# Editing an antibody Fv against a DUF6876 domain-containing protein

The target was a DUF6876 domain-containing protein.

Target sequence: MEEFRLNSTYEFNQFAGGSESVYKYTFGIRITEGIKYLADTYECYWLLDLICIHSREIKYTQEFQVWILKRVKGNHFKLSVEDGNKNVIKEIDIRFSDFKADLVHVWLENEVIHLPNEH

Starting Fv, with the heavy chain (HC) and light chain (LC) each numbered sequentially: VH: QVQLVQSGAEVKKPGASVKVSCKASGYTFTKYAMNWVRQATGQGLEWMGWMDPEYGDAGYAQKFQGRVTMTRNTSISTAYMELSSLRSEDTAVYYCARAKPLSRDLIEMYFDVWGQGTTVTVSS VL: QSVLTQPPSVSAAPGQKVTISCSGSSSYLEILAVYWYQQLPGTAPKLLIYSNDKRPSGIPDRFSGSKSGTSATLGITGLQTGDEADYYCGTVLFETEIIPVFGGGTKLTVL

The predicted pose of the binder on its target:
Amino acid sequence: MEEFRLNSTYEFNQFAGGSESVYKYTFGIRITEGIKYLADTYECYWLLDLICIHSREIKYTQEFQVWILKRVKGNHFKLSVEDGNKNVIKEIDIRFSDFKADLVHVWLENEVIHLPNEH
Amino acid sequence: QVQLVQSGAEVKKPGASVKVSCKASGYTFTKYAMNWVRQATGQGLEWMGWMDPEYGDAGYAQKFQGRVTMTRNTSISTAYMELSSLRSEDTAVYYCARAKPLSRDLIEMYFDVWGQGTTVTVSS
Amino acid sequence: QSVLTQPPSVSAAPGQKVTISCSGSSSYLEILAVYWYQQLPGTAPKLLIYSNDKRPSGIPDRFSGSKSGTSATLGITGLQTGDEADYYCGTVLFETEIIPVFGGGTKLTVL
Repeated sequence: MEEFRLNSTYEFNQFAGGSESVYKYTFGIRITEGIKYLADTYECYWLLDLICIHSREIKYTQEFQVWILKRVKGNHFKLSVEDGNKNVIKEIDIRFSDFKADLVHVWLENEVIHLPNEH
Repeated sequence: QVQLVQSGAEVKKPGASVKVSCKASGYTFTKYAMNWVRQATGQGLEWMGWMDPEYGDAGYAQKFQGRVTMTRNTSISTAYMELSSLRSEDTAVYYCARAKPLSRDLIEMYFDVWGQGTTVTVSS
Repeated sequence: QSVLTQPPSVSAAPGQKVTISCSGSSSYLEILAVYWYQQLPGTAPKLLIYSNDKRPSGIPDRFSGSKSGTSATLGITGLQTGDEADYYCGTVLFETEIIPVFGGGTKLTVL
């Protein structure tokens, strides 16, 4: 069975090359056009909220964070944050979600959540 | 007519185990997480854990880790909670309750349907 | 991590209005949903309010919910003796996973 990786789909390739607009979100964080599309289309504003909450709790001043939502098995997901060197900073179990994809990466950089291809 | 019906009251001695059942009807059993909550007399509500009926995965509150097991039988739409090494402090009413998956615009885990409760009394 | 604080008791006369507060010390409550349960004597809890201010089918509109910042409020108007119950707010806590948490409960007495 093939893993559903959101970032590499045609749907998200359209955001390559950056975002012309950013939108205010919560806790002083902004989101790009691609992130707004992700949250609207896959009904996952809860994911953005988790990122905003937990990014504030990270004791390190990390300007660059790689947030990874990955299906572990069935409806169980794991949300992790890494630095730019693949060191895991924090993991949170998402025990019961109907999120459709198996893997999505989003980055938090300079208080903006964006897709990896929107840099 | 969504309904959760639990097994009857239990009286147990310290050190024993108890297994409470919760039969679901009126909805698709595998589409909602099953949670267990207990309440000692005159006390508040205490979450014990949850179970995914579709896949059988479970997660338990730290306090109960190692003593509780949550399972199901999907063919009869029934969830089970087993608590071992019982103590007098485990005397409580035990509830099953269902919750939707995390999928909306808000982070929330509310229980929209509850079983009637099962009284477990642990006495010597 | 947040701890939900409710007053231990409130009281009011039949026909009156009462409010029950639920507050947490964490700024997370600014964006978390708060929900409310009613527990009549000798019965299981019943969901009254979800998503801060929404009522499930069958809950009369004299029950209302609101949230501002880190504080949520359950409002009950037109009090009836049958409203005498314990009321619990709920939200989530963040540890290695997202877990449900309840307030300590508020006993409503209708005098």

All structures and effects on binding were computed rather than measured, and reflect how a structure prediction model judged the interface.

## 1. HC Ala33Trp

HC Ala33, in CDR-H1, rested its methyl group against target Phe96. Replacing it with tryptophan was predicted to be severely damaging. The Fv could no longer be placed on the target with confidence, so there were no new contacts to interpret. Most likely an indole was too large for the space beside Phe96.

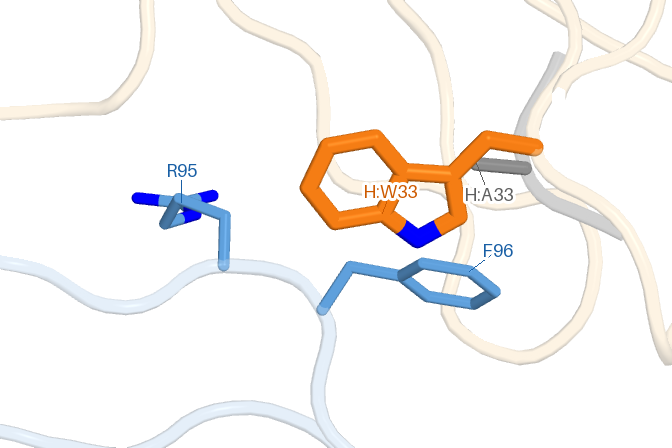
HC Ala33Trp, with the old side chain in gray, the new one in orange, and target Arg95 and Phe96 in blue. Throughout, dashed lines are the polar contacts of just the one model drawn; a bond that most other predictions lack is treated as absent in the text.

## 2. HC Gly59Arg + LC Tyr28Val

HC Gly59 in CDR-H2 had no persistent partner, while LC Tyr28 in CDR-L1 lay against target Ile53 and Glu57 and hydrogen-bonded to the latter. The pair underperformed the starting design in silico. The valine kept neither contact, the arginine brought positive charge close to target Arg95, and HC Tyr55 left target Asn75. Either repulsion or lost packing could have been responsible.

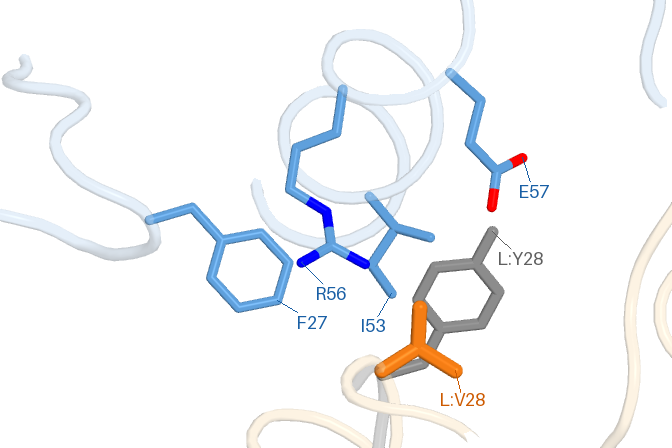
LC Tyr28Val beside target Phe27, Ile53, Arg56 and Glu57.

## 3. LC Ile31Leu

LC Ile31 in CDR-L1 nestled among target Thr26, Phe27, Asp49 and Ile53. The switch to leucine was predicted to be harmless but no better, and was not kept. Leucine met the same residues, suggesting that this patch accepted an aliphatic side chain of this size with either branching pattern.

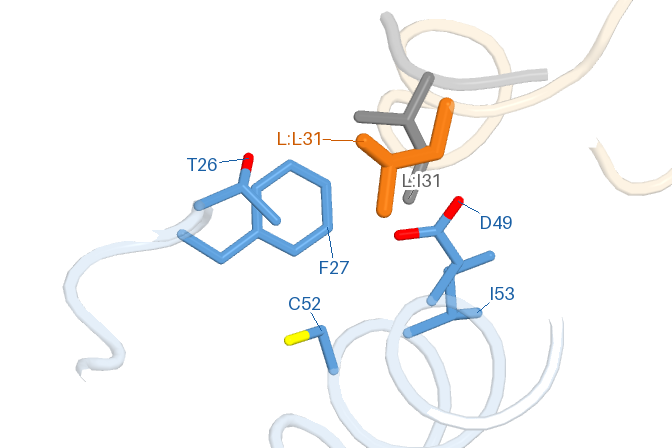
LC Ile31Leu among target Thr26, Phe27, Asp49, Cys52 and Ile53.

## 4. HC Leu102Phe

HC Leu102 in CDR-H3 leaned on target Trp46 and Ser97, and its backbone hydrogen-bonded to Ser97 and to the main chain of target Phe96. The calculation neither favored nor disfavored phenylalanine, so leucine stayed. The ring preserved these interactions and also reached target Ile94. The backbone pairing, available to both residues, may have mattered more than extra packing.

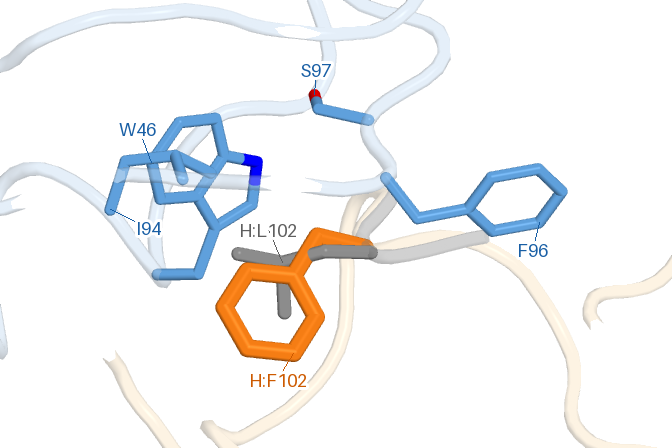
HC Leu102Phe with target Trp46, Ile94, Phe96 and Ser97.

## 5. LC Tyr28Asp

Here a short carboxylate replaced the LC ring that touched target Ile53 and Glu57. The modelled interface improved, and this became the best design so far. LC Asp28 gave up the tyrosine's contacts and formed a salt bridge with target Arg56, while LC Leu32 settled onto Ile53. Pairing with the charge on this target helix was apparently worth more than the aromatic packing and hydrogen bond together.

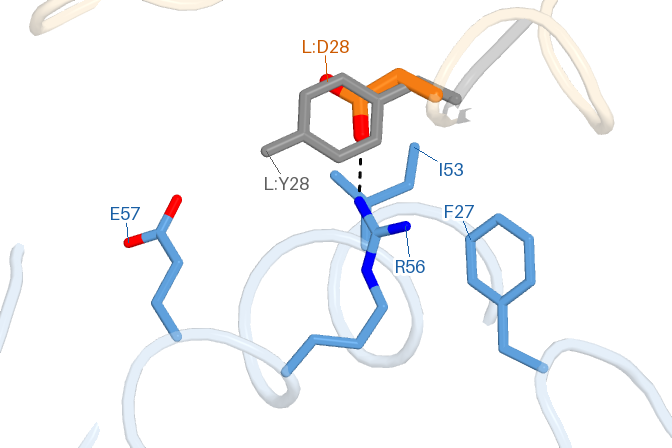
LC Tyr28Asp near target Phe27, Ile53, Arg56 and Glu57.

## 6. HC Tyr32Phe

With LC Asp28 carried forward, this edit removed the hydroxyl from HC Tyr32, a CDR-H1 residue that only grazed target Phe96. It was predicted to be tolerated, without a gain, and was not retained. Phenylalanine remained just as peripheral, so the hydroxyl probably contributed little.

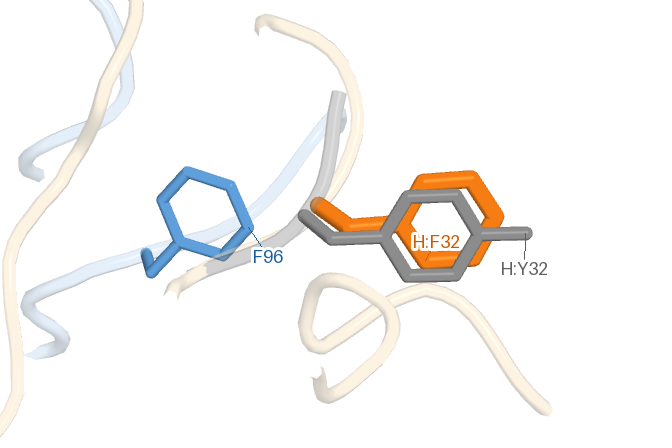
HC Tyr32Phe next to target Phe96.

## 7. HC Tyr32Val + LC Asp28Pro

HC Tyr32 sat at the fringe of target Phe96, and LC Asp28 held the salt bridge to target Arg56. Changing both was disfavored by the calculation. The valine still only brushed Phe96, and the proline touched target Ile53 in place of the bridge. Hydrogen bonds from LC Ser27 to Arg56 and from HC Glu54 to target Asn75 disappeared, as did the packing of LC Leu32. Releasing Arg56 was a plausible cause, though losing the HC ring could also have counted.

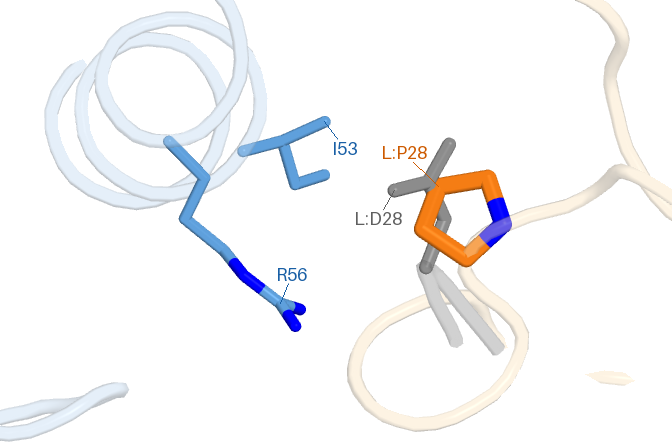
LC Asp28Pro with target Ile53 and Arg56.

## 8. LC Asp28Lys

This edit reversed the charge of the LC residue paired with target Arg56. The design underperformed the best design so far in silico. Lysine found its own salt bridge, to target Glu57, and lay along target Ile53, but both the bridge to Arg56 and that arginine's hydrogen bond with LC Ser27 were gone. The neighboring target charges did not seem interchangeable, with Arg56 the more useful partner.

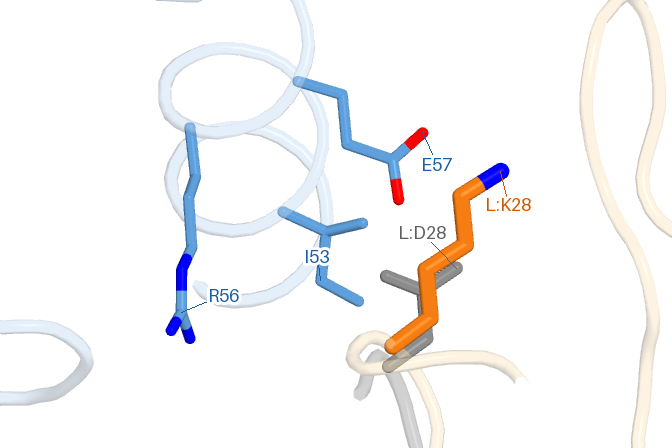
LC Asp28Lys alongside target Ile53, Arg56 and Glu57.

## 9. HC Pro101Tyr

HC Pro101 in CDR-H3 fitted against the target loop at Phe96, Ser97 and Asp98. Tyrosine there was predicted to be harmful. It kept Phe96 and gained packing and a hydrogen bond with target Asn75, but let go of Ser97 and Asp98. The compact proline probably followed this loop better, and may also have steadied the adjacent backbone of HC Leu102.

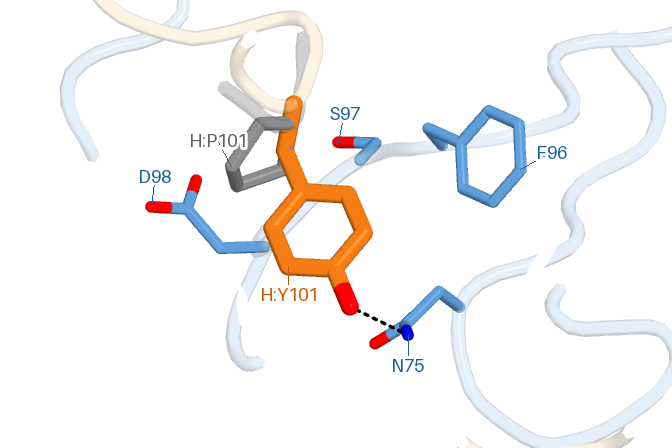
HC Pro101Tyr with target Asn75, Phe96, Ser97 and Asp98.

## 10. HC Ala58Thr + LC Glu97Asp

HC Ala58 in CDR-H2 made glancing contact with target Arg95, while LC Glu97 in CDR-L3 formed a salt bridge with that arginine and lay against target Asp93. With both edits, the modelled interface deteriorated. The threonine had no lasting contact, whereas the aspartate kept the glutamate's interactions and added packing against Arg95. These small shifts did not explain the decline, and neither edit could be singled out.

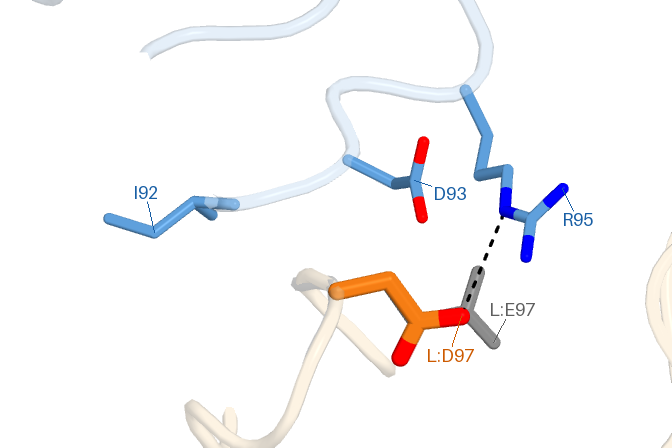
LC Glu97Asp near target Ile92, Asp93 and Arg95.

## 11. HC Ala33Val + LC Asp28Val

Valine replaced both the HC alanine against target Phe96 and the LC aspartate paired with target Arg56. The calculation disfavored the combination. HC Val33 still met Phe96, and LC Val28 exchanged the salt bridge for contact with target Ile53. In CDR-H2, HC Asp52, Glu54 and Tyr55 all lost target Asn75, while HC Asp57 gained a bridge to target Lys73. Losing Arg56, crowding Phe96, or both could have accounted for the result.

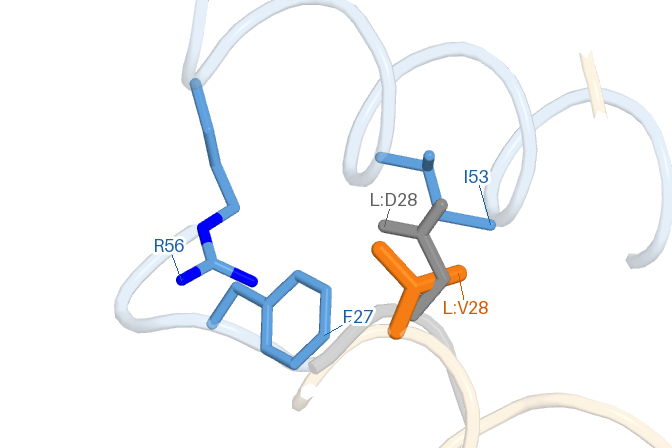
LC Asp28Val beside target Phe27, Ile53 and Arg56.

## 12. HC Ile107Pro

HC Ile107 in CDR-H3 covered Trp46, Asp49 and Leu50 on a target helix. Proline in its place was predicted to be damaging. It touched the same residues, but CDR-L3 contacts shifted: LC Phe94 traded its packing against target Ile53 and His54 for a backbone hydrogen bond to His54, and LC Glu97 left target Asp93. Proline's constrained backbone may have reshaped CDR-H3 and disturbed the neighboring loop.

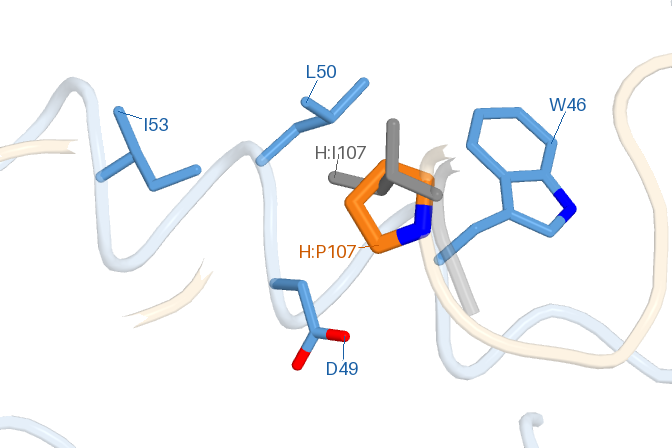
HC Ile107Pro against target Trp46, Asp49, Leu50 and Ile53.

## 13. HC Ala99Leu + LC Ile31Leu

HC Ala99 in CDR-H3 scarcely reached target Phe96, and LC Ile31 occupied the patch formed by target Thr26, Phe27, Asp49 and Ile53. Together the edits were predicted to be advantageous, and both joined LC Asp28 in the best design so far.

Neither leucine changed the contacts at its own position. Instead, CDR-H2 released target Asn75, HC Tyr55 came against target Lys73, and HC Asp57 formed salt bridges with both Lys73 and target Arg95. Since LC Ile31Leu alone had been neutral, the added bulk at HC 99 may have repositioned the heavy-chain loops. That edit was never tested alone, however, so the gain could only be assigned to the pair.

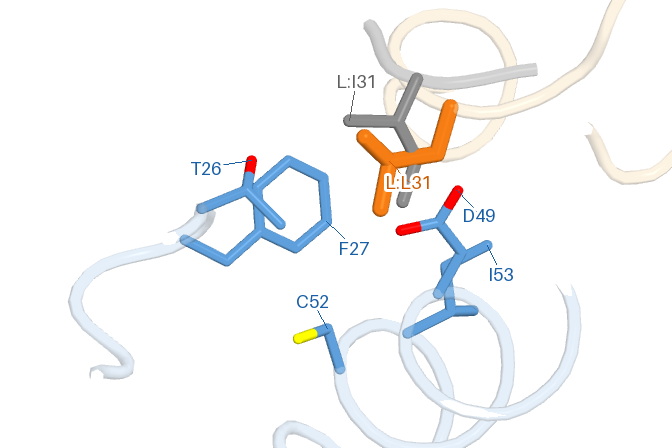
LC Ile31Leu with target Thr26, Phe27, Asp49, Cys52 and Ile53.

## 14. LC Asp28Tyr

LC Asp28, now touching target Ile53 as well as pairing with target Arg56, was changed back to tyrosine. The reversion underperformed in silico. Tyrosine retained only Ile53, and HC Met109 lost its packing against target Arg95 and Phe96, although LC Glu97 regained a bridge to Arg95. This mirrored design 5 and strengthened the inference that the position needed a negative charge facing Arg56.

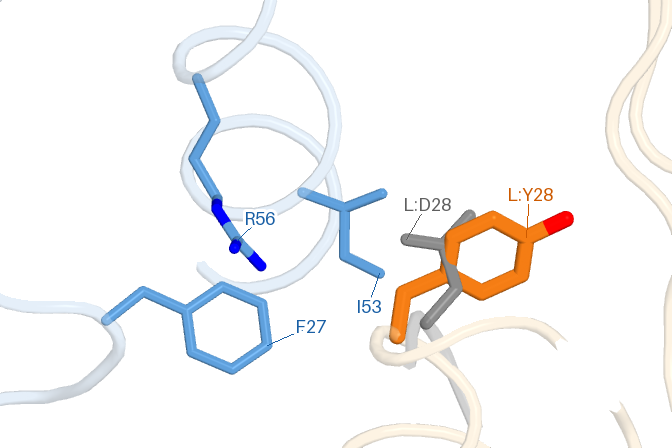
LC Asp28Tyr near target Phe27, Ile53 and Arg56.

## 15. HC Asp105Lys + HC Glu108Ser

Two CDR-H3 acids were replaced: HC Asp105, which rested on target Tyr45, and HC Glu108, which had no consistent target partner. The modelled interface deteriorated sharply. Lysine still met Tyr45 and serine stayed unengaged. Elsewhere some contacts formed, but HC Asp57 lost target Arg95, HC Tyr55 lost target Lys73, and HC Leu102 lost a main-chain hydrogen bond with target Asp98. One or both acids may have maintained the loop's shape or its charge balance.

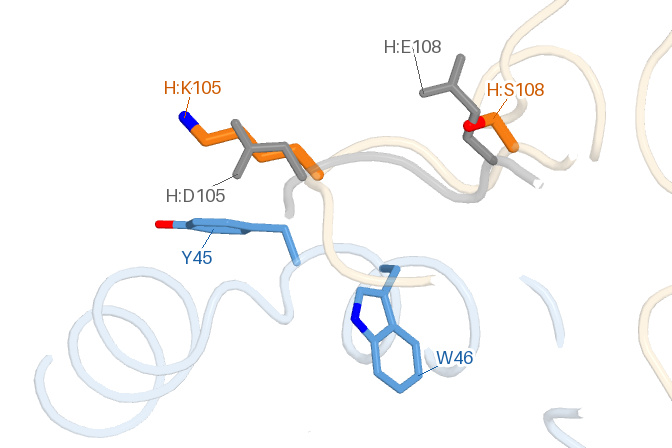
HC Asp105Lys + HC Glu108Ser with target Tyr45 and Trp46.

## 16. LC Glu97Tyr

In the best design so far, LC Glu97 no longer bridged to target Arg95 and merely skimmed target Asp93. Tyrosine was predicted to be harmless, with no advantage, and glutamate stayed. The ring made the same marginal contact, which suggested that this side chain mattered little once HC Asp57 had engaged Arg95.

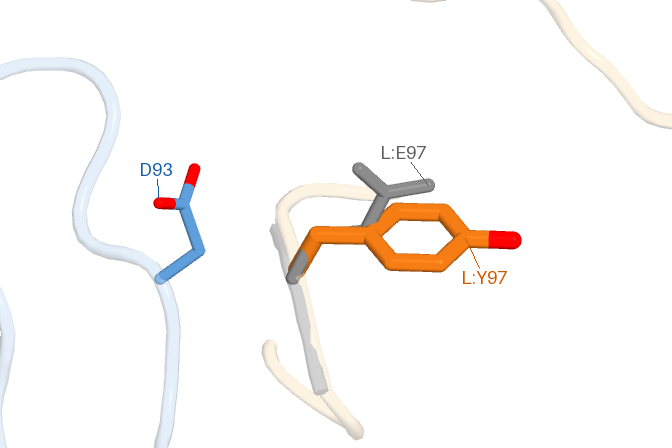
LC Glu97Tyr beside target Asp93.

## 17. HC Leu106Thr

HC Leu106 in CDR-H3 had only a faint contact with target Trp46. Threonine was strongly disfavored by the calculation. Its own contact was equally faint, but HC Pro101 lost target Ser97 and HC Met109 lost target Arg95, while the LC gained some packing. These changes hardly explained so large an effect. Perhaps the leucine supported the loop from within the antibody in a way that a smaller, polar, β-branched residue could not.

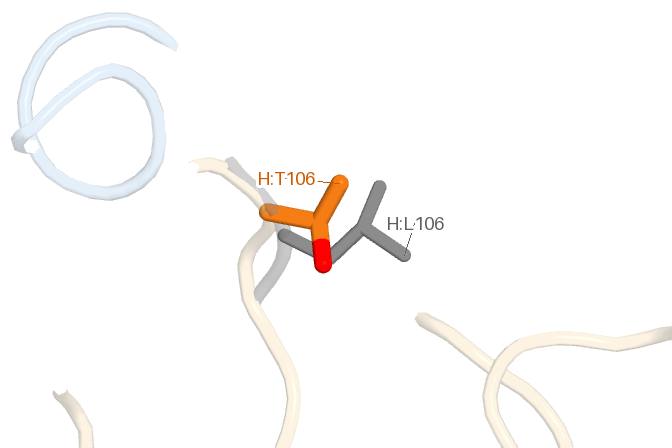
HC Leu106Thr, with no target residue near enough to be drawn.

## The final design and what the target wants

Design 13 was the best overall. Carrying HC Ala99Leu + LC Tyr28Asp + LC Ile31Leu, it far outperformed the starting Fv in silico, and its interface was predicted with confidence.

Final sequence: VH: QVQLVQSGAEVKKPGASVKVSCKASGYTFTKYAMNWVRQATGQGLEWMGWMDPEYGDAGYAQKFQGRVTMTRNTSISTAYMELSSLRSEDTAVYYCARLKPLSRDLIEMYFDVWGQGTTVTVSS VL: QSVLTQPPSVSAAPGQKVTISCSGSSSDLELLAVYWYQQLPGTAPKLLIYSNDKRPSGIPDRFSGSKSGTSATLGITGLQTGDEADYYCGTVLFETEIIPVFGGGTKLTVL

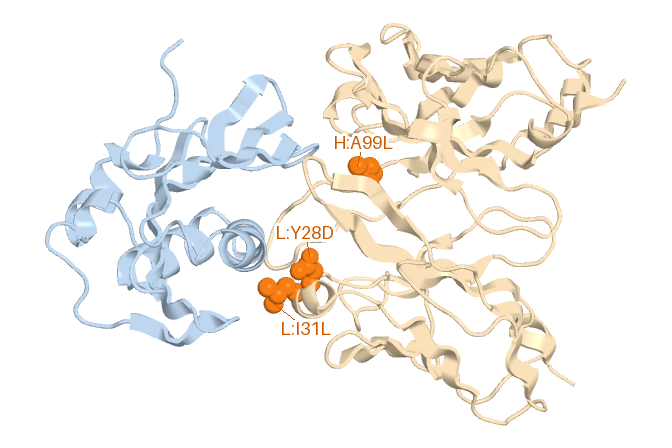
The final complex, with the target in pale blue, the binder in pale orange and side chains that differ from the start as orange spheres.

On the target's helical face, the predictions favored aspartate at LC 28, paired with target Arg56. Tyrosine and lysine did worse there, as did the double edits containing valine or proline. Hydrophobic residues covered the nearby surface: leucine or isoleucine at LC 31 against target Phe27 and Ile53, LC Phe94 against target Leu50 and His54, and HC Ile107 against target Trp46 and Leu50.

Around target Arg95 and Phe96, the predictions favored a close fit, with alanine at HC 33, proline at HC 101 and further packing from HC Trp50 and Met109. Main-chain hydrogen bonds came from LC Thr96 and from HC 102, where leucine and phenylalanine both served. With the paired leucines at HC 99 and LC 31, the acidic HC Asp57 bridged target Lys73 and Arg95.

The calculations argued against large aromatics at HC 33 or 101, proline at HC 107, threonine for HC Leu106, and the joint replacement of HC Asp105 and Glu108 with lysine and serine. HC 32 accepted phenylalanine and LC 97 accepted tyrosine, but within CDR-H3, sparse contact with the target did not mean that a residue was free to change.